Student: The target is dynein light chain roadblock: MAEVEETLKRIQSHKGVIGTMVVNAEGIPIRTTLDNSTTVQYAAVLHQLTVKAKSTVRDIDPQNDLTFLRIRSKKHEIMVAPDKEYLLIAIQNPCE

The starting binder is: SSNLSSAERKYYIVLEKIRELYDQIFALEKAGPTKANLRQIKKLKRAIKIYTKLHKKYAKAFMQ

Co-folded model of the target and the binder:
Amino acid sequence: MAEVEETLKRIQSHKGVIGTMVVNAEGIPIRTTLDNSTTVQYAAVLHQLTVKAKSTVRDIDPQNDLTFLRIRSKKHEIMVAPDKEYLLIAIQNPCE
Amino acid sequence: SSNLSSAERKYYIVLEKIRELYDQIFALEKAGPTKANLRQIKKLKRAIKIYTKLHKKYAKAFMQ
Repeated sequence: MAEVEETLKRIQSHKGVIGTMVVNAEGIPIRTTLDNSTTVQYAAVLHQLTVKAKSTVRDIDPQNDLTFLRIRSKKHEIMVAPDKEYLLIAIQNPCE
Repeated sequence: SSNLSSAERKYYIVLEKIRELYDQIFALEKAGPTKANLRQIKKLKRAIKIYTKLHKKYAKAFMQ
């Protein structure tokens, strides 16, 4: 948790970062800079997607592990970094 | 208020409780790995399991 908190603070200081959250292994957002409604919605879908991404990486190469997932859309870039049992999630403007 | 409003309120109450339990674990981890601190962390983790089940129940009712 201490390392996660320090990483989160560093990410939040970057230009263009709209919000950050930490999600536990069950998909529960235990830390957030966003409103509860947005946090809950993002945590649920990103946790589900990351579980699939982890399995995809391991299916392709069982000796590999997902370290970073980046999703760029028209409005945002979402970054997901697994860290032990937690997911560190940042939402950014794509044009900074 | 409606059943959805009641379920929504309970959902967020339980979510805040889970966050409080993680805060306590974080503080104990920072304080160091004494026998007492490790026992309390295990107790808090058990409580998180119980509240996680409850949270999932209210999530279904709230988000349906």

Tutor: Every structure and outcome here is a computed prediction, not a measurement.

Student: Would tyrosine in place of His55 and tryptophan in place of Phe62, both in the binder's second helix, improve it?

Tutor: Probably, yes; this becomes the working design. Tyr55 lies against target Ile28, as histidine did, and its larger ring may cover that greasy side chain better. Neither residue at 62 holds a steady contact, and neither replacement can take the credit alone.

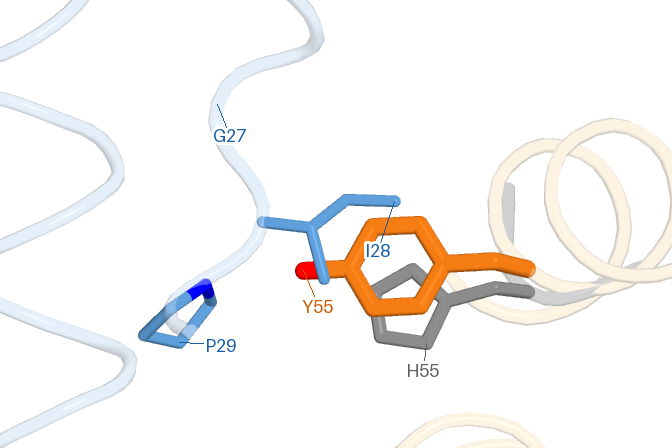
Tyrosine in place of His55 near target Ile28 and Pro29, with the old side chain gray, the new orange and the target blue. The close-ups each come from a single predicted structure, whose polar contacts are dashed; the text counts only contacts that most of the models share.

Student: Do tyrosine in place of Leu15 and leucine in place of Glu29, in the first helix, make a better binder?

Tutor: No, a far worse one in prediction. Tyr15 keeps leucine's contact with target Pro29, adding a backbone hydrogen bond there and contact with Ile28, while Leu29 meets target Met1. But binder Arg19 loses its bond to Pro29, and binder Tyr22 leaves target Tyr86. The bulky ring may displace its neighbors.

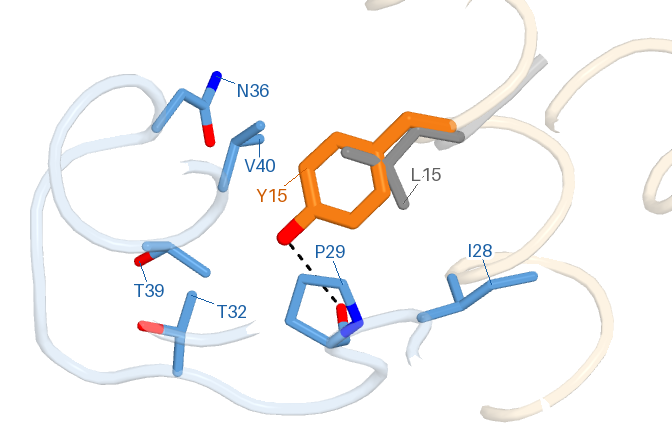
Tyrosine in place of Leu15, near target Ile28 and Pro29.

Student: How do glutamine in place of Ile13 and arginine in place of Tyr22 rank against the working design?

Tutor: The working design is predicted to bind far more strongly; the variant has no reliable pose. Ile13 had no steady contact, whereas Tyr22 hydrogen-bonded to target Asn24 and rested on Ile30 and Tyr86. Losing that ring is the likelier cause.

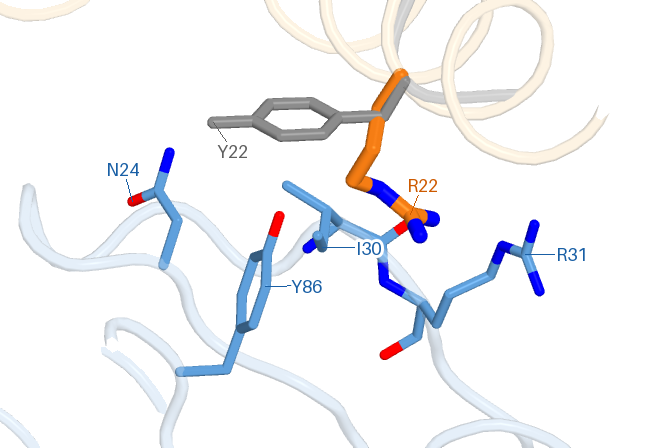
Arginine in place of Tyr22, overlaid on the earlier pose near target Asn24, Ile30 and Tyr86.

Student: Is binding better with tryptophan in place of Glu29?

Tutor: Not better; predicted binding is about unchanged, so Glu29 stays. Tryptophan leans on target Met1, which glutamate only grazed. Covering a possibly mobile chain end seems to earn little.

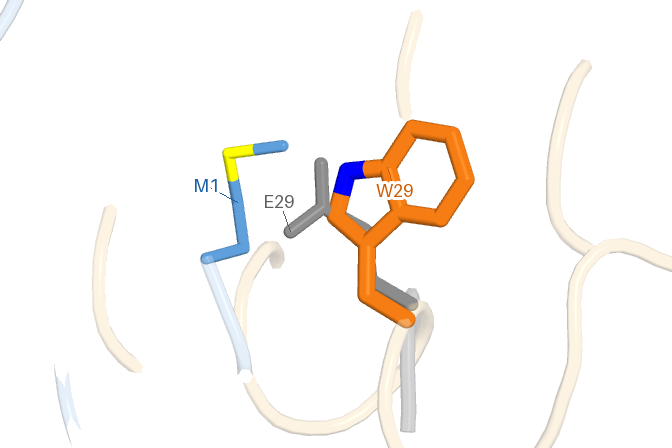
Tryptophan in place of Glu29, beside target Met1.

Student: Will isoleucine in place of Leu15 and leucine in place of Arg19 make binding worse?

Tutor: Yes, far worse in prediction, with no dependable pose. Leu15 sat on target Pro29. Arg19 touched target Ile30 and hydrogen-bonded to Asn36 and the Pro29 backbone. Leucine cannot make those bonds, though either replacement could contribute.

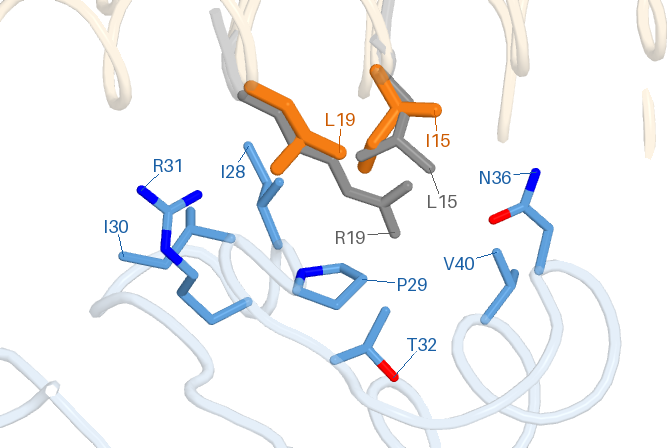
Leucine in place of Arg19 and isoleucine in place of Leu15, near target Pro29, Ile30 and Asn36.

Student: Would aspartate in place of both Glu29 and Thr52 help?

Tutor: Probably not; it looks far worse and finds no convincing pose. Thr52, in the second helix, rested against target Glu26 and Ile28. Aspartate there would put negative charge beside a glutamate and a hydrophobic side chain.

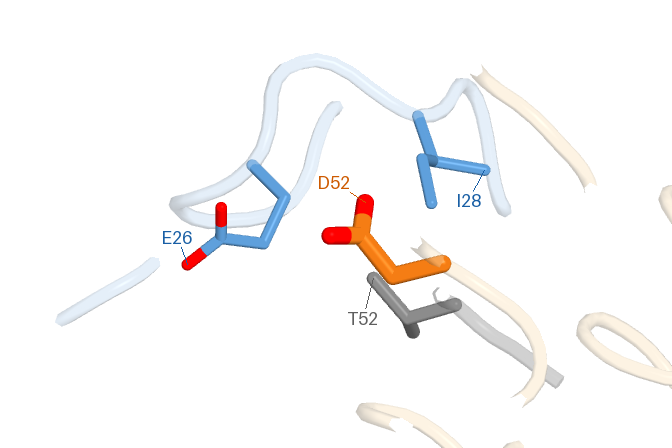
Aspartate in place of Thr52, near target Glu26 and Ile28.

Student: Does arginine in place of Glu29, again with aspartate in place of Thr52, improve the working design?

Tutor: No, it is predicted to be far worse, again without a reliable pose. Position 29 tolerated tryptophan, and the result here is the same with either charge, so suspicion falls on the shared Asp52.

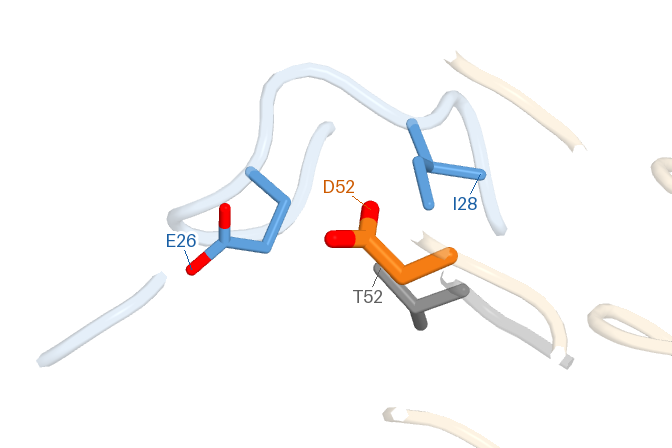
Aspartate in place of Thr52 in this design, beside target Glu26 and Ile28.

Student: How do glutamine in place of Tyr12 and isoleucine in place of Leu15 rank?

Tutor: The variant appears stronger and becomes the working design. Tyr12 lay against Asn36 and Val40 on a target helix; Gln12 instead hydrogen-bonds to Asn36, amide to amide, while binder Arg19 gives up its bond there. Ile15 still touches target Pro29. Binder Tyr11, Phe26 and Tyr55 gain contacts with target Asn36, Tyr86 and Pro29, respectively.

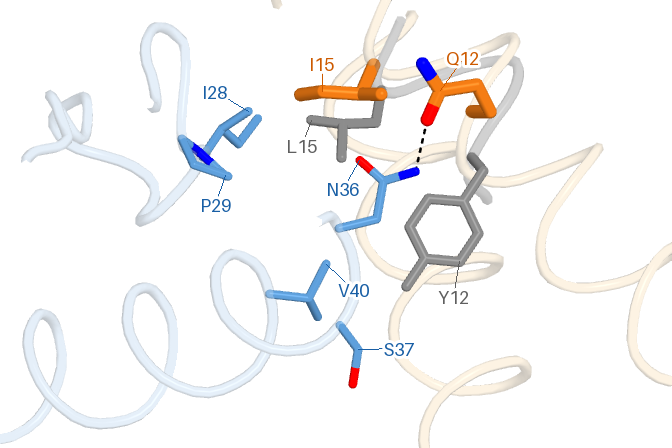
Isoleucine in place of Leu15 and glutamine in place of Tyr12, near target Pro29, Asn36 and Val40.

Student: Is binding better with tyrosine back in place of Gln12?

Tutor: No, it is predicted to be far worse. The ring returns to target Asn36 and Val40, but the hydrogen bond goes. Binder Tyr11 and Trp62 lose Asn36, and Tyr55 loses Pro29. This isolates glutamine's value, at least alongside Ile15.

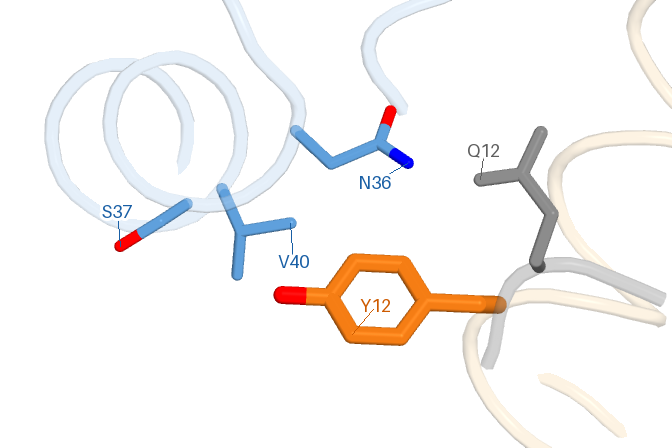
Tyrosine in place of Gln12, near target Asn36 and Val40.

Student: Will proline in place of Ile18 and leucine in place of Phe26 weaken binding?

Tutor: Yes, greatly, the prediction says, leaving no trustworthy pose. Ile18 touched target Ile28, and Phe26 spanned target Met1, Ile30, Arg31 and Tyr86. Proline may disrupt the first helix, and leucine covers less surface; their effects cannot be separated.

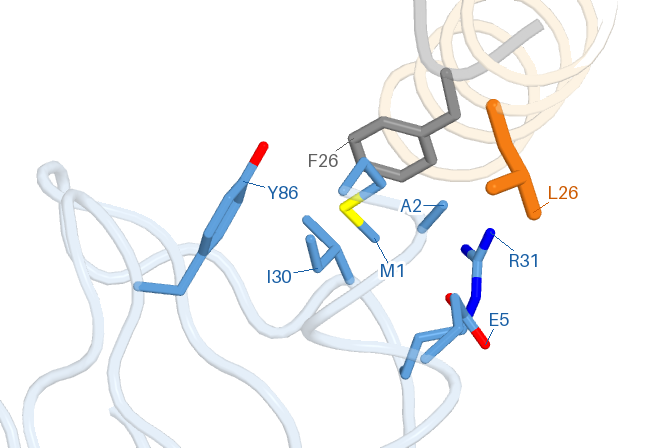
Leucine in place of Phe26, near target Met1, Ile30, Arg31 and Tyr86.

Student: Would phenylalanine in place of Ala59 improve the binder?

Tutor: Probably not; it looks far worse. Alanine only brushed target Val40, while the ring reaches Val40 and Ala44. Some other contacts form too, but binder Tyr11, Phe26 and Tyr55 lose target Asn36, Tyr86 and Pro29, respectively. Bulk on the second helix here may shift the whole fit.

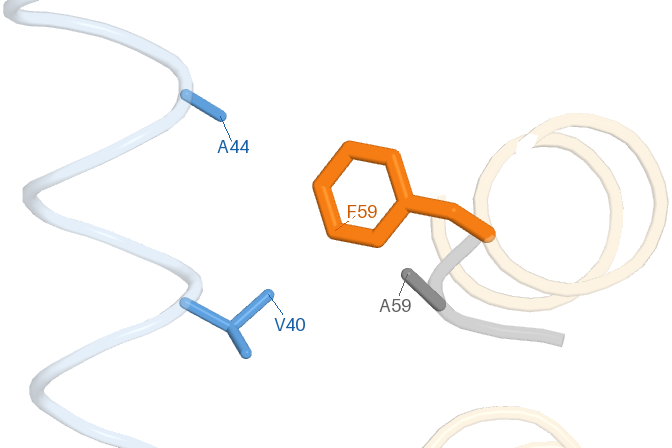
Phenylalanine in place of Ala59, near target Val40 and Ala44.

Student: Does arginine in place of Glu8 make a better binder?

Tutor: Yes, it is predicted to, and this becomes the working design. The contacts don't explain why: Glu8 skimmed target Asn36, Arg8 has no steady partner, and binder Ile15 loses target Pro29.

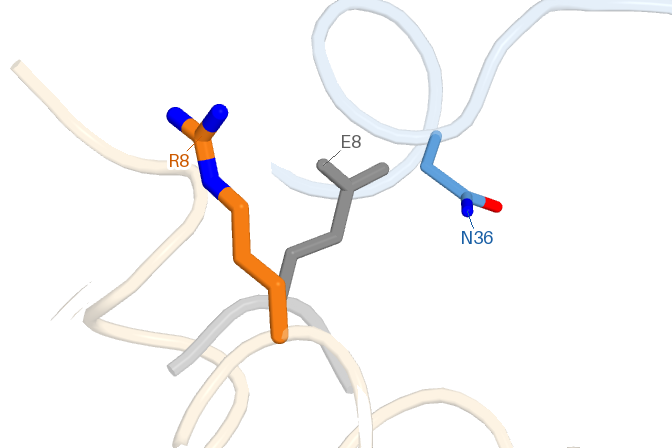
Arginine in place of Glu8, near target Asn36.

Student: How does histidine in place of Tyr11 rank?

Tutor: The working design is expected to bind far more strongly. Tyrosine covered target Asn36 and Val40; histidine keeps only Val40. Binder Met63 also moves from Val40 to Ala44, although Ile15 regains Pro29. The smaller, more polar ring seems to cover this helix poorly.

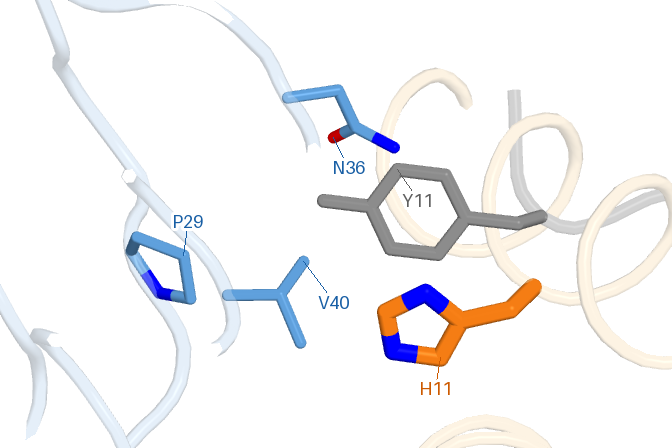
Histidine in place of Tyr11, near target Asn36 and Val40.

Student: Is binding better with tryptophan in place of Asp23 and tyrosine in place of Phe26?

Tutor: No, the prediction is worse. Trp23 touches target Glu5 and Arg31 but forfeits aspartate's salt bridge to Arg31. Tyr26 lies on target Met1, Ala2 and Glu5, abandoning Ile30, Arg31 and Tyr86. New contacts at the target's chain end apparently don't compensate.

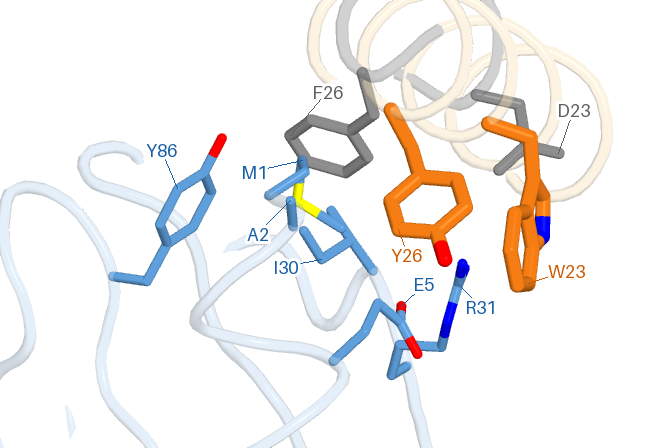
Tyrosine in place of Phe26 and tryptophan in place of Asp23, near target Met1, Glu5 and Arg31.

Student: Will asparagine in place of Arg19 make binding worse?

Tutor: Yes, far worse in prediction. Asparagine still touches target Ile30, but arginine's hydrogen bonds to the Pro29 and Ile30 backbone disappear. Polarity alone seems insufficient without reach, which also fits the design with leucine here.

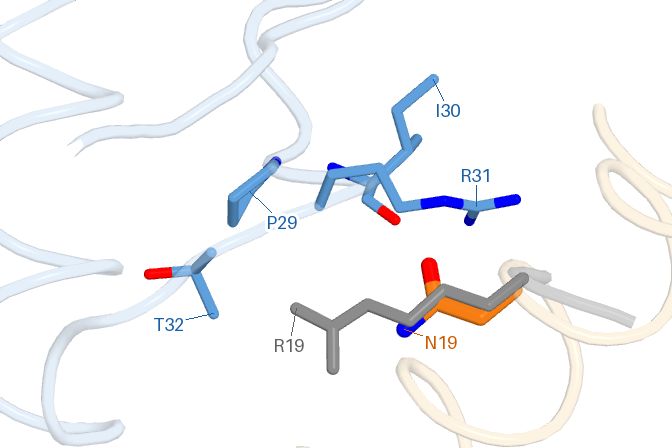
Asparagine in place of Arg19, near target Pro29 and Ile30.

Student: Would threonine in place of Phe26 and glutamate in place of Ala59 help?

Tutor: Probably not; it looks worse. Thr26 trades phenylalanine's contacts for target Ala2 and a hydrogen bond to Glu5, while Glu59 hardly reaches target Val40 and Ala44. Binder Lys56 loses its salt bridge to target Glu26, and binder Tyr11 leaves Asn36. Either replacement could be responsible.

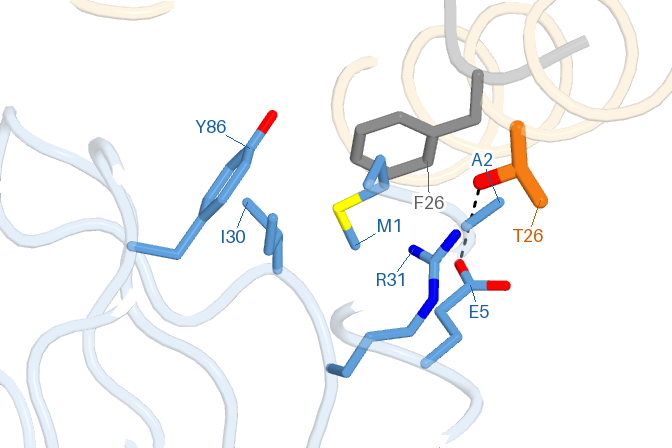
Threonine in place of Phe26, near target Ala2, Glu5, Ile30 and Tyr86.

Student: Which design is best overall?

Tutor: The one carrying Arg8, Gln12, Ile15, Tyr55 and Trp62, predicted to bind far better than the start, with a confidently modelled interface: SSNLSSARRKYQIVIEKIRELYDQIFALEKAGPTKANLRQIKKLKRAIKIYTKLYKKYAKAWMQ

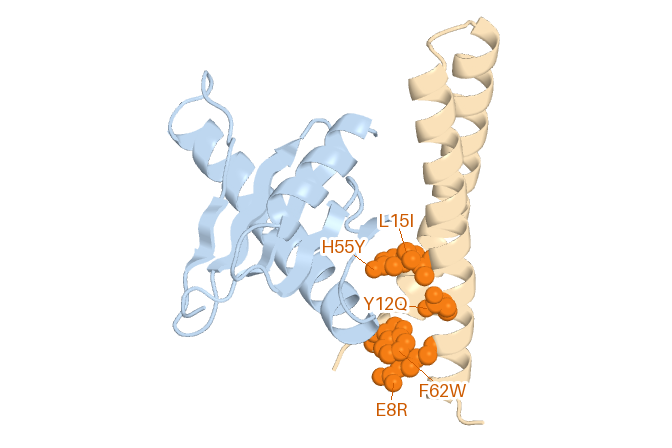
The final complex, target pale blue and binder pale orange, with side chains that differ from the start as orange spheres.

Student: What does this target want from a binder?

Tutor: The predictions favor hydrophobic cover combined with well-placed polar bonds. Along the target's Asn36 and Val40 helix, they favor tyrosine at binder position 11 and a hydrogen-bonding glutamine at 12, with Trp62 and Met63 alongside. Position 19 wants arginine's long reach to the backbone of target Pro29 and Ile30.

Binder Tyr22 and Phe26 cover target Ile30 and Tyr86, while binder Ile18, Thr52 and Tyr55 gather around target Ile28. Salt bridges join binder Asp23 to target Arg31 and binder Lys56 to target Glu26. Arginine is favored at 8, for unclear reasons.

The predictions argue against large rings at 12 and 59 and shorter side chains at 11 and 19. Less certainly, since those replacements came in pairs, they discourage tyrosine at 15, proline at 18, negative charge at 52, and giving up Tyr22, Asp23 or Phe26. Extra contact with the target's chain end brings no predicted gain.